# A nanobody against a DUF4188 protein from Cytophagales

The nanobody covers a patch of helices, strands and loops on a DUF4188 domain-containing protein from Cytophagales. The surface is largely nonpolar, with basic side chains around it. Structures and changes in binding are all predictions; nothing here is measured.

Target sequence: MNTAKRVSAIKDKEFVVFLIGMRVNKWWKFGSIMQVGSAMGRMIKELYSKPESGFLGAESWFGRTTIMVQYWESFEKLDAYAKDRNQEHYPAWIDYYKKIKNSGEAIGIWHETYIQKPGTYESVYGNMPSFGLGKFIGTQDSTADYQTAKQRIAK

Starting nanobody: EVQLVESGGGLVQPGGSLRLSCAASGRGFIIIVMGWYRQAPGKGRELVAGIFTAIDKTGYADSVKGRFTISRDNAKNTLYLQMNSLRPEDTAVYYCAFDIYLSDRGTAGFEVYWGQGTLVTVSS

Structure prediction before any mutation:
């Protein structure tokens, strides 16, 4: 992608990519779909309301299988959020998980966690709005000297 | 802001037909589930019919199968319910509900929106 406006996410950060989502297995269970969706919405609102949580932001795509890409400052903060049992601030993630479990087989759940350090990632954004990793950790100008993914990772 | 407006309710004789409409206004949303619910006097709200939009599948409560047909016009963000062979037990306030994701602000927002309801009375 060669454009006049190319940026990349800054390259000197540690962060976590947390992919989380669900699959609607029994599409006729409309109540279950709505309940799980509302719980997901509450989870995201809670995370954005707590800047100290380490949550940097998320992007989401919907279909029969939903994917949400969450960016976190560190695994330690993600893990601390998932384990926080403070009675004032029970994580909405626990409610989300319970709603899915109560749905039986109607809703499937999945997640994947990737811990990234400087030198392990690259990115390019050409003619994009603010988006993805660069949106949440910041961007820098991409140089034309780095045309391949291998070159961009080494930098 | 999303708003849902139902129309098409009324008084009809047993065996008659009615067509309900529910129009969604607003911008920057993706509709995940569209549904019709009803609430008879003294009863809880129950699902009548729904559409899961990701795979364009419809479902019906057993009490209305073969008599009611749910459909949509995506260009108009409008949901319909064709009700045929109406019975006195179909008398209820009918509500539409949309499970919506708001996408235009960059922040995930799952919301369920409900219409104001439209009364259907089946009586001779």
């Amino acid at each position: 992608m060669n454009t006049a406006k190319r940026v990349s996410a800054i390259k000197d950060k540690e962060f976590v990519v947390f992919l989380i989502g669900m699959r609607v297995n029994k599409w006729w269970k409309f109540g279950s779909i709505m309940q799980v969706g509302s719980a997901m919405g509450r989870m995201i609102k809670e995370l954005y309301s707590k800047p100290e949580s380490g949550f940097l932001g998320a992007e989401s795509w919907f279909g029969r299988t939903t994917i949400m890409v969450q960016y976190w400052e560190s695994f330690e903060k993600l893990d601390a959020y998932a384990k926080d049992r403070n009675q004032e601030h029970y994580p909405a993630w626990i409610d989300y998980y319970k709603k899915i479990k109560n749905s039986g087989e109607a809703i499937g759940i999945w997640h994947e966690t990737y811990i990234q350090k400087p030198g392990t990632y690259e990115s390019v954004y050409g003619n994009m709005p603010s988006f993805g990793l660069g949106k949440f950790i910041g961007t820098q100008d991409s140089t034309a000297d780095y045309q391949t993914a291998k070159q961009r990772i080494a930098k | 802001e999303v708003q849902l407006v139902e129309s098409g309710g009324g008084l009809v004789q047993p065996g008659g037909s009615l067509r309900l409409s529910c129009a969604a206004s607003g911008r920057g949303f993706i509709i995940i589930v569209m549904g019709w619910y009803r609430q008879a006097p003294g009863k809880g709200r129950e699902l009548v019919a729904g559409i899961f939009t990701a795979i364009d599948k419809t479902g019906y409560a057993d009490s209305v199968k073969g008599r009611f047909t749910i459909s949509r016009d995506n260009a108009k963000n409008t949901l319909y319910l064709q009700m045929n062979s109406l019975r006195p037990e179909d008398t209820a306030v009918y509500y539409c509900a949309f499970d919506i994701y708001l996408s235009d602000r960059g922040t995930a927002g799952f919301e369920v929106y409900w219409g104001q309801g439209t009364l259907v009375t089946v009586s001779s």

Numbering runs sequentially along each chain, without an antibody scheme. Mutations are always in the nanobody, and each round is compared with the incumbent, the best design so far.

## CDR2 and its surroundings

Round 1, p.Phe52Ile/p.Ala54Glu, is predicted to be very harmful. In CDR2, Phe52 originally rests against target Val24, Trp27, Ile33 and Arg64, and Ala54 against target Gly63. The variant cannot be placed reliably, so the cause stays open, though losing the aromatic ring may contribute.

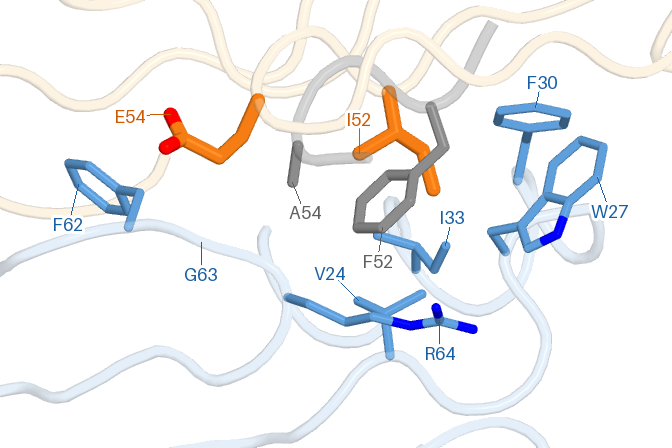
p.Phe52Ile/p.Ala54Glu near target Trp27, Gly63 and Arg64, with old side chains gray, new ones orange and target residues blue. Throughout, dashed lines are the polar contacts of just the one model drawn; a bond that most other predictions lack is treated as absent in the text.

In round 2, p.Gly50Val/p.Thr58Phe/p.Asp99Ile scores far below the incumbent. Gly50 and Thr58 of CDR2 only graze target Phe30 and Trp27, while Asp99 of CDR3 meets target Met34. With the greasier replacements, no dependable complex emerges to show which is responsible.

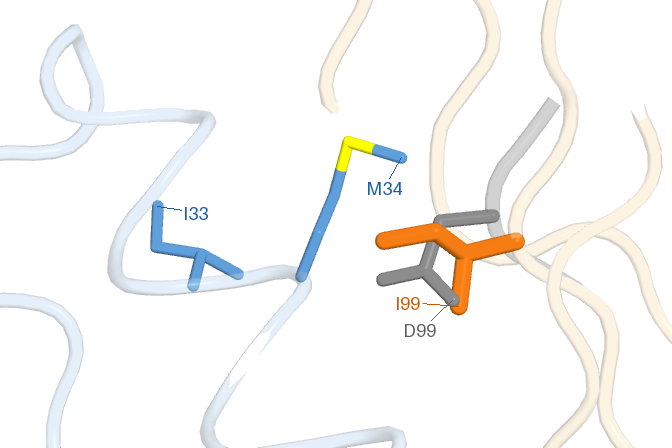
p.Asp99Ile beside target Ile33 and Met34.

Round 3, p.Gly50Arg/p.Phe52Ile, is expected to reduce affinity sharply. It puts a long, charged side chain near target Phe30 and removes the ring beside target Val24. Again the binding mode is uncertain. Isoleucine at 52 is shared with round 1, but is never tested alone.

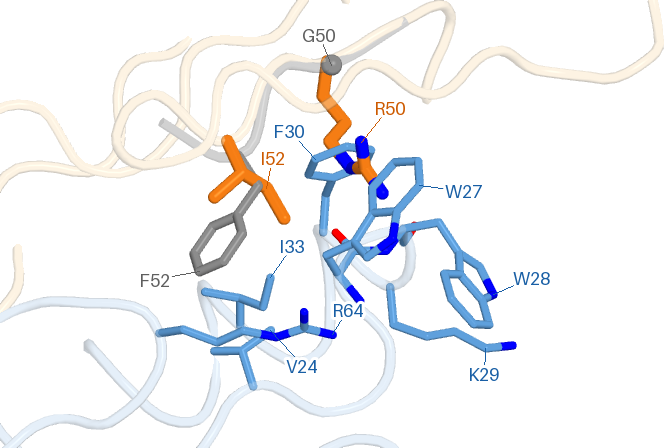
p.Gly50Arg/p.Phe52Ile laid onto the earlier pose, near target Val24, Trp27 and Phe30.

## CDR1 and CDR3 along the helix and strand

Round 4 brings p.Ile32Thr/p.Phe110Leu, which is predicted to bind more tightly and becomes the incumbent. Thr32 in CDR1 keeps the contact with target Phe62. Leu110 in CDR3 holds target Gly37 and Phe62 but gives up Met40 and Gly41, while binder Ala108 reaches target Lys45. Leucine may fit more easily against the helix, although the two mutations are not separated.

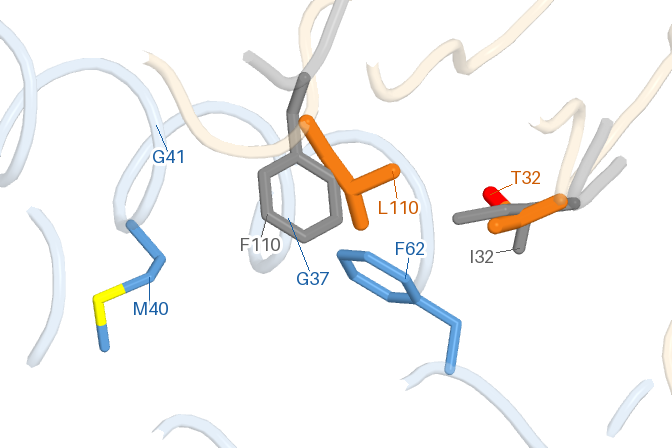
p.Ile32Thr/p.Phe110Leu with target Gly37, Met40, Gly41 and Phe62.

Round 5, p.Ala54Pro/p.Leu102Tyr/p.Thr107Lys, scores above the incumbent and is carried forward. Pro54 stays against target Gly63 and may stiffen CDR2. Tyr102 hydrogen-bonds to target Lys45, where leucine had no stable partner. Lys107, like the threonine, only brushes target Tyr48, and binder Ala108 shifts from Lys45 to that ring. Any of these could contribute.

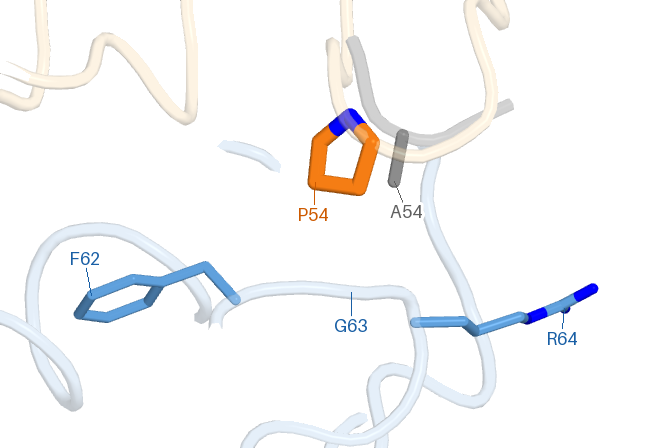
p.Ala54Pro beside target Phe62, Gly63 and Arg64.

In round 6, p.Val33Asn/p.Asp99Leu is predicted to be harmful. Asn33 in CDR1 keeps valine's contacts with target Ile33 and Met34, and Leu99 adds target Gly37 to Met34. Binder Leu110 gains target Met40, while Ala108 loses target Tyr48. Burying a polar amide against nonpolar side chains is a plausible cost.

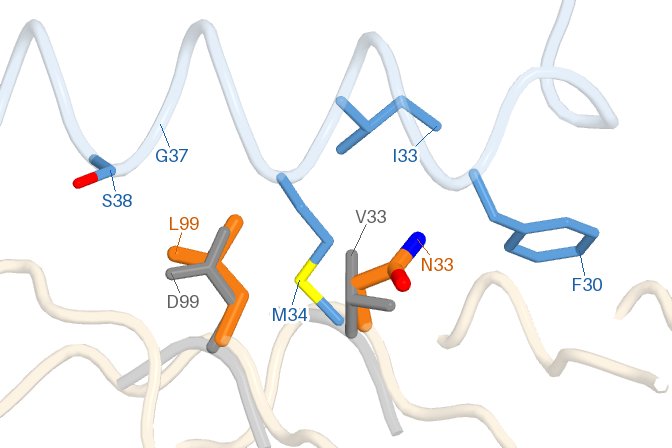
p.Val33Asn/p.Asp99Leu near target Ile33, Met34 and Gly37.

The round 7 variant, p.Thr32Ser/p.Asp99Asn, is predicted to bind more weakly. Asn99 still meets target Met34, but Ser32, a methyl group shorter, lets go of target Phe62. Binder Tyr101 and Ala108 also lose target Ser60 and Tyr48, so thinner packing may be the reason.

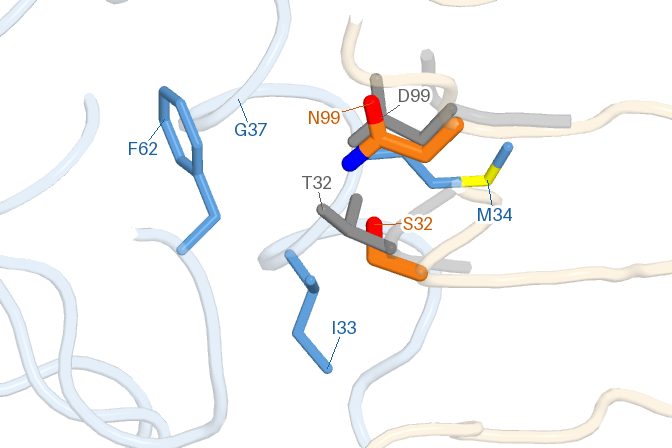
p.Thr32Ser/p.Asp99Asn with target Met34 and Phe62.

## CDR3 near target Lys45 and Tyr48

Round 8, p.Gly106Leu/p.Gly109Asp, scores far below the incumbent. Gly106 grazes target Tyr48, whereas Leu106 finds no lasting partner. Asp109 turns a faint contact with target Lys45 into a salt bridge. The contacts do not explain so large a drop; the loop may need glycine's backbone freedom at 106.

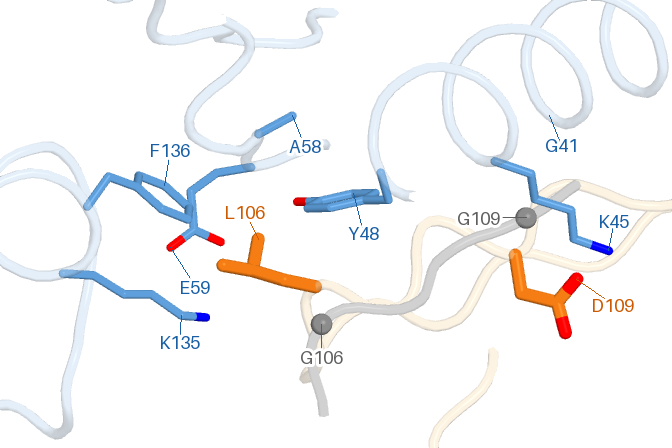
p.Gly106Leu/p.Gly109Asp near target Lys45, Tyr48 and Lys135.

In round 9, p.Asp99Leu/p.Gly109Leu/p.Glu111Asp is expected to enhance affinity, and it takes over as incumbent. Position 99 trades target Met34 for Gly37, Leu109 lies along target Lys45, and the shorter Asp111 preserves the salt bridge to that lysine. Elsewhere, target Phe30, Arg64 and Tyr48 gain contacts, while Ile33, Ser60 and Phe62 lose some. Replacing an acid on a nonpolar surface may help. Leu99 also appears in round 6, which casts suspicion on Asn33 there.

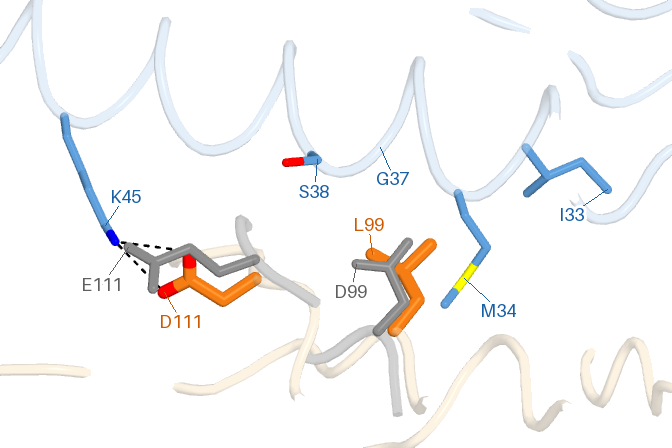
p.Asp99Leu/p.Glu111Asp with target Met34, Gly37 and Lys45.

## Around target Phe30, Met34 and Phe62

Round 10, p.Val33Gly/p.Gly50Arg, is predicted to be strongly harmful. Gly33 loses target Met34 and retains only a trace of valine's contact with Phe30. Arg50 lies against target Trp28 and Phe30 and hydrogen-bonds to the Trp28 backbone, while binder Phe52 loses Phe30. The new contacts apparently cannot offset a cavity at 33, a buried charge at 50, or both.

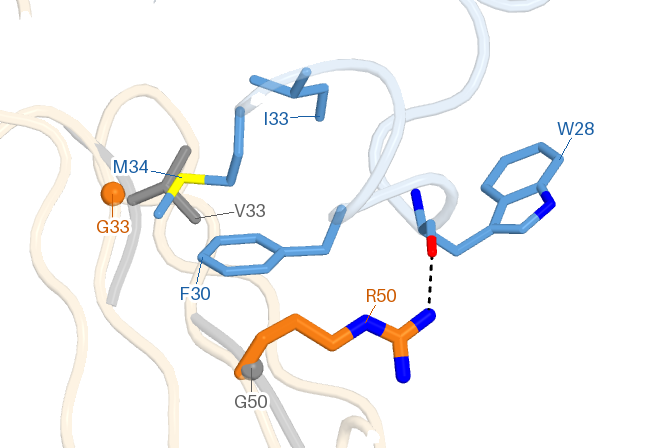
p.Val33Gly/p.Gly50Arg near target Trp28, Phe30 and Met34.

Round 11, p.Phe52Gly/p.Phe98Val/p.Leu109Ala, is predicted to bind far more weakly. It shrinks side chains that cover the target's Val24 patch, skim its Met34 and flank its Lys45, respectively. No trustworthy pose results. Emptying the well-connected position 52 is a likely contributor.

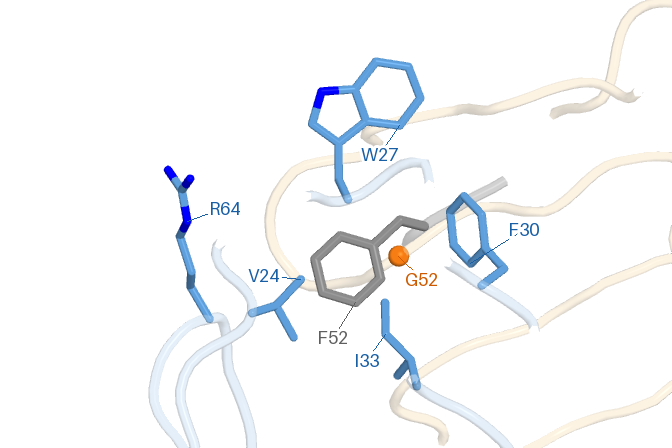
p.Phe52Gly amid target Val24, Trp27, Phe30, Ile33 and Arg64.

For round 12, p.Thr32Ile/p.Ala108Gly is predicted to be helpful and is kept. Thr32 has by now drifted from target Phe62, and the original isoleucine restores that contact. Gly108, like alanine, touches the target only lightly, now at Ile44 and Tyr48. Binder Tyr101 regains target Ser60, although CDR2 sheds some contacts. Better packing on the strand or a freer CDR3 could account for the gain.

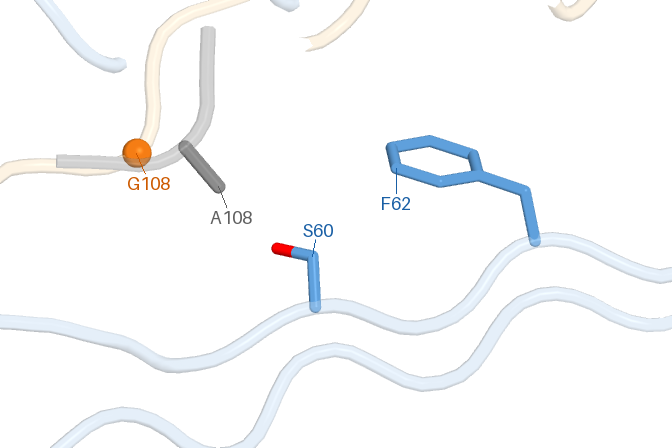
p.Ala108Gly near target Ser60 and Phe62.

Round 13, p.Phe52Leu/p.Ile55Val/p.Gly59Phe, is predicted to be harmless, and the incumbent stays. Leu52 keeps target Val24 and exchanges Phe30 and Arg64 for Ile33. Val55 holds target Arg64 but loses Trp27. Phe59, replacing a glycine with only faint contacts, settles against target Trp28 and Phe30, perhaps compensating. In this setting, position 52 need not be aromatic.

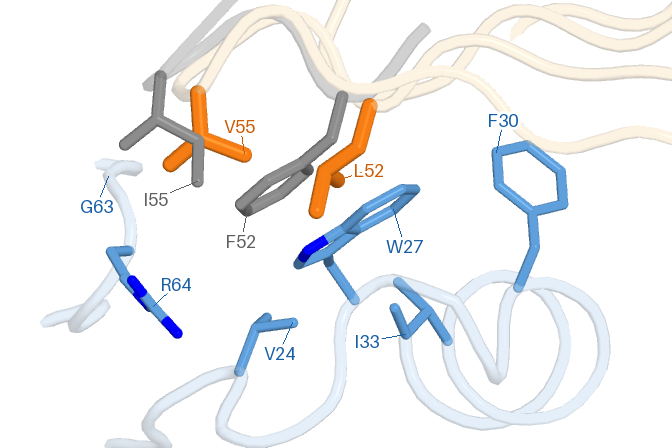
p.Phe52Leu/p.Ile55Val near target Val24, Trp27, Ile33 and Arg64.

In round 14, p.Phe98Leu/p.Leu99Tyr/p.Gly108Asn is expected to reduce affinity. Leu98 loses a slight touch on target Met34, and Tyr99 adds that methionine to target Gly37. Asn108 hydrogen-bonds to target Glu59 and the Ala58 backbone. However, binder Leu109 and Leu110 leave target Lys45 and Gly37, suggesting that the added bulk displaces CDR3.

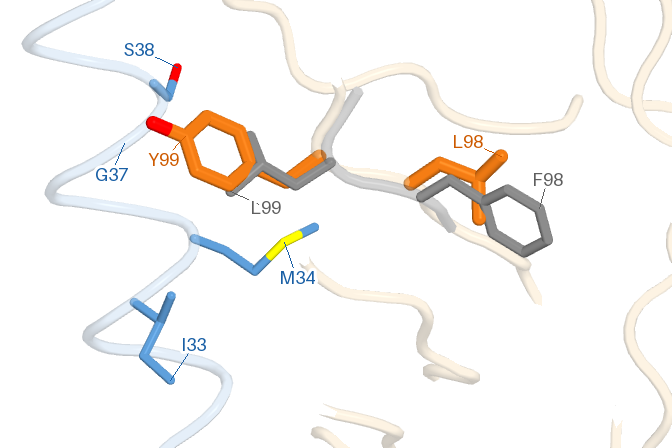
p.Phe98Leu/p.Leu99Tyr with target Met34, Gly37 and Ser38.

## The target's Trp27 loop and Ser60 strand

Round 15, p.Lys57Arg/p.Tyr101Asn, scores about level with the incumbent and is not adopted. Arg57 lies against target Trp27 as lysine does, and Asn101 keeps target Phe62 but loses Ser60. The salt bridge from binder Asp111 disappears, while target Trp27 and Met34 gain contacts that may balance the loss.

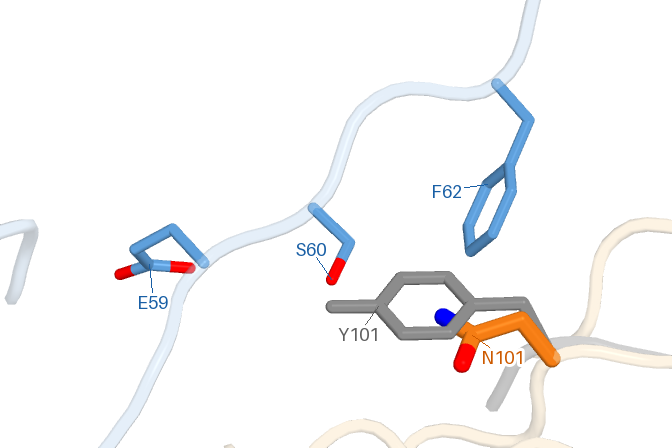
p.Tyr101Asn beside target Glu59, Ser60 and Phe62.

## What this target wants

The best design overall comes from round 12 and scores far above the start, with a confidently modelled interface. It carries p.Ala54Pro/p.Asp99Leu/p.Leu102Tyr/p.Thr107Lys/p.Ala108Gly/p.Gly109Leu/p.Phe110Leu/p.Glu111Asp.

Final nanobody: EVQLVESGGGLVQPGGSLRLSCAASGRGFIIIVMGWYRQAPGKGRELVAGIFTPIDKTGYADSVKGRFTISRDNAKNTLYLQMNSLRPEDTAVYYCAFLIYYSDRGKGLLDVYWGQGTLVTVSS

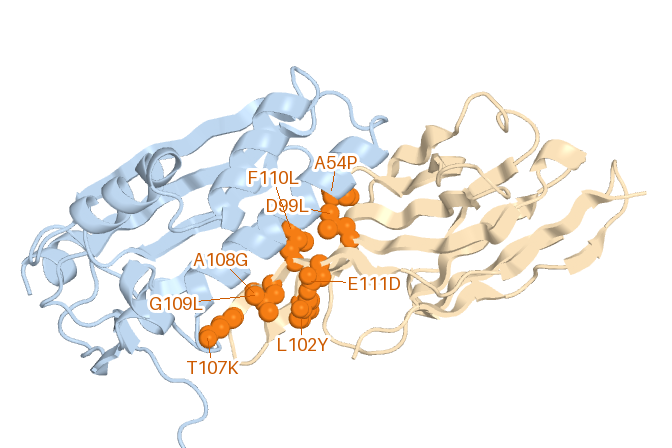
The final complex, with the target pale blue, the nanobody pale orange and side chains that differ from the start as orange spheres.

The predictions favor nonpolar coverage of target Phe30, Met34, Gly37 and Phe62. On the binder, that means isoleucine at 32, valine at 33, framework Leu47, leucines at 99 and 110, and valine at 112. In CDR2, they favor phenylalanine at 52, or possibly leucine, against target Val24. Pro54 covers target Gly63, while Ile55 and Lys57 cover target Trp27.

Around target Lys45 and Tyr48, the favored arrangement combines binder Lys107, Leu109 and an acid at 111, though that salt bridge appears dispensable in round 15. Glycines at 106 and 108 accompany it, with the Gly106 backbone hydrogen-bonding to target Lys135.

The predictions disfavor variants with glycine or asparagine at 33, valine or arginine at 50, isoleucine or glycine at 52, or leucine at 106. All are tested alongside other mutations, so individual blame remains an inference. An extra hydrogen bond or salt bridge does not guarantee tighter predicted binding.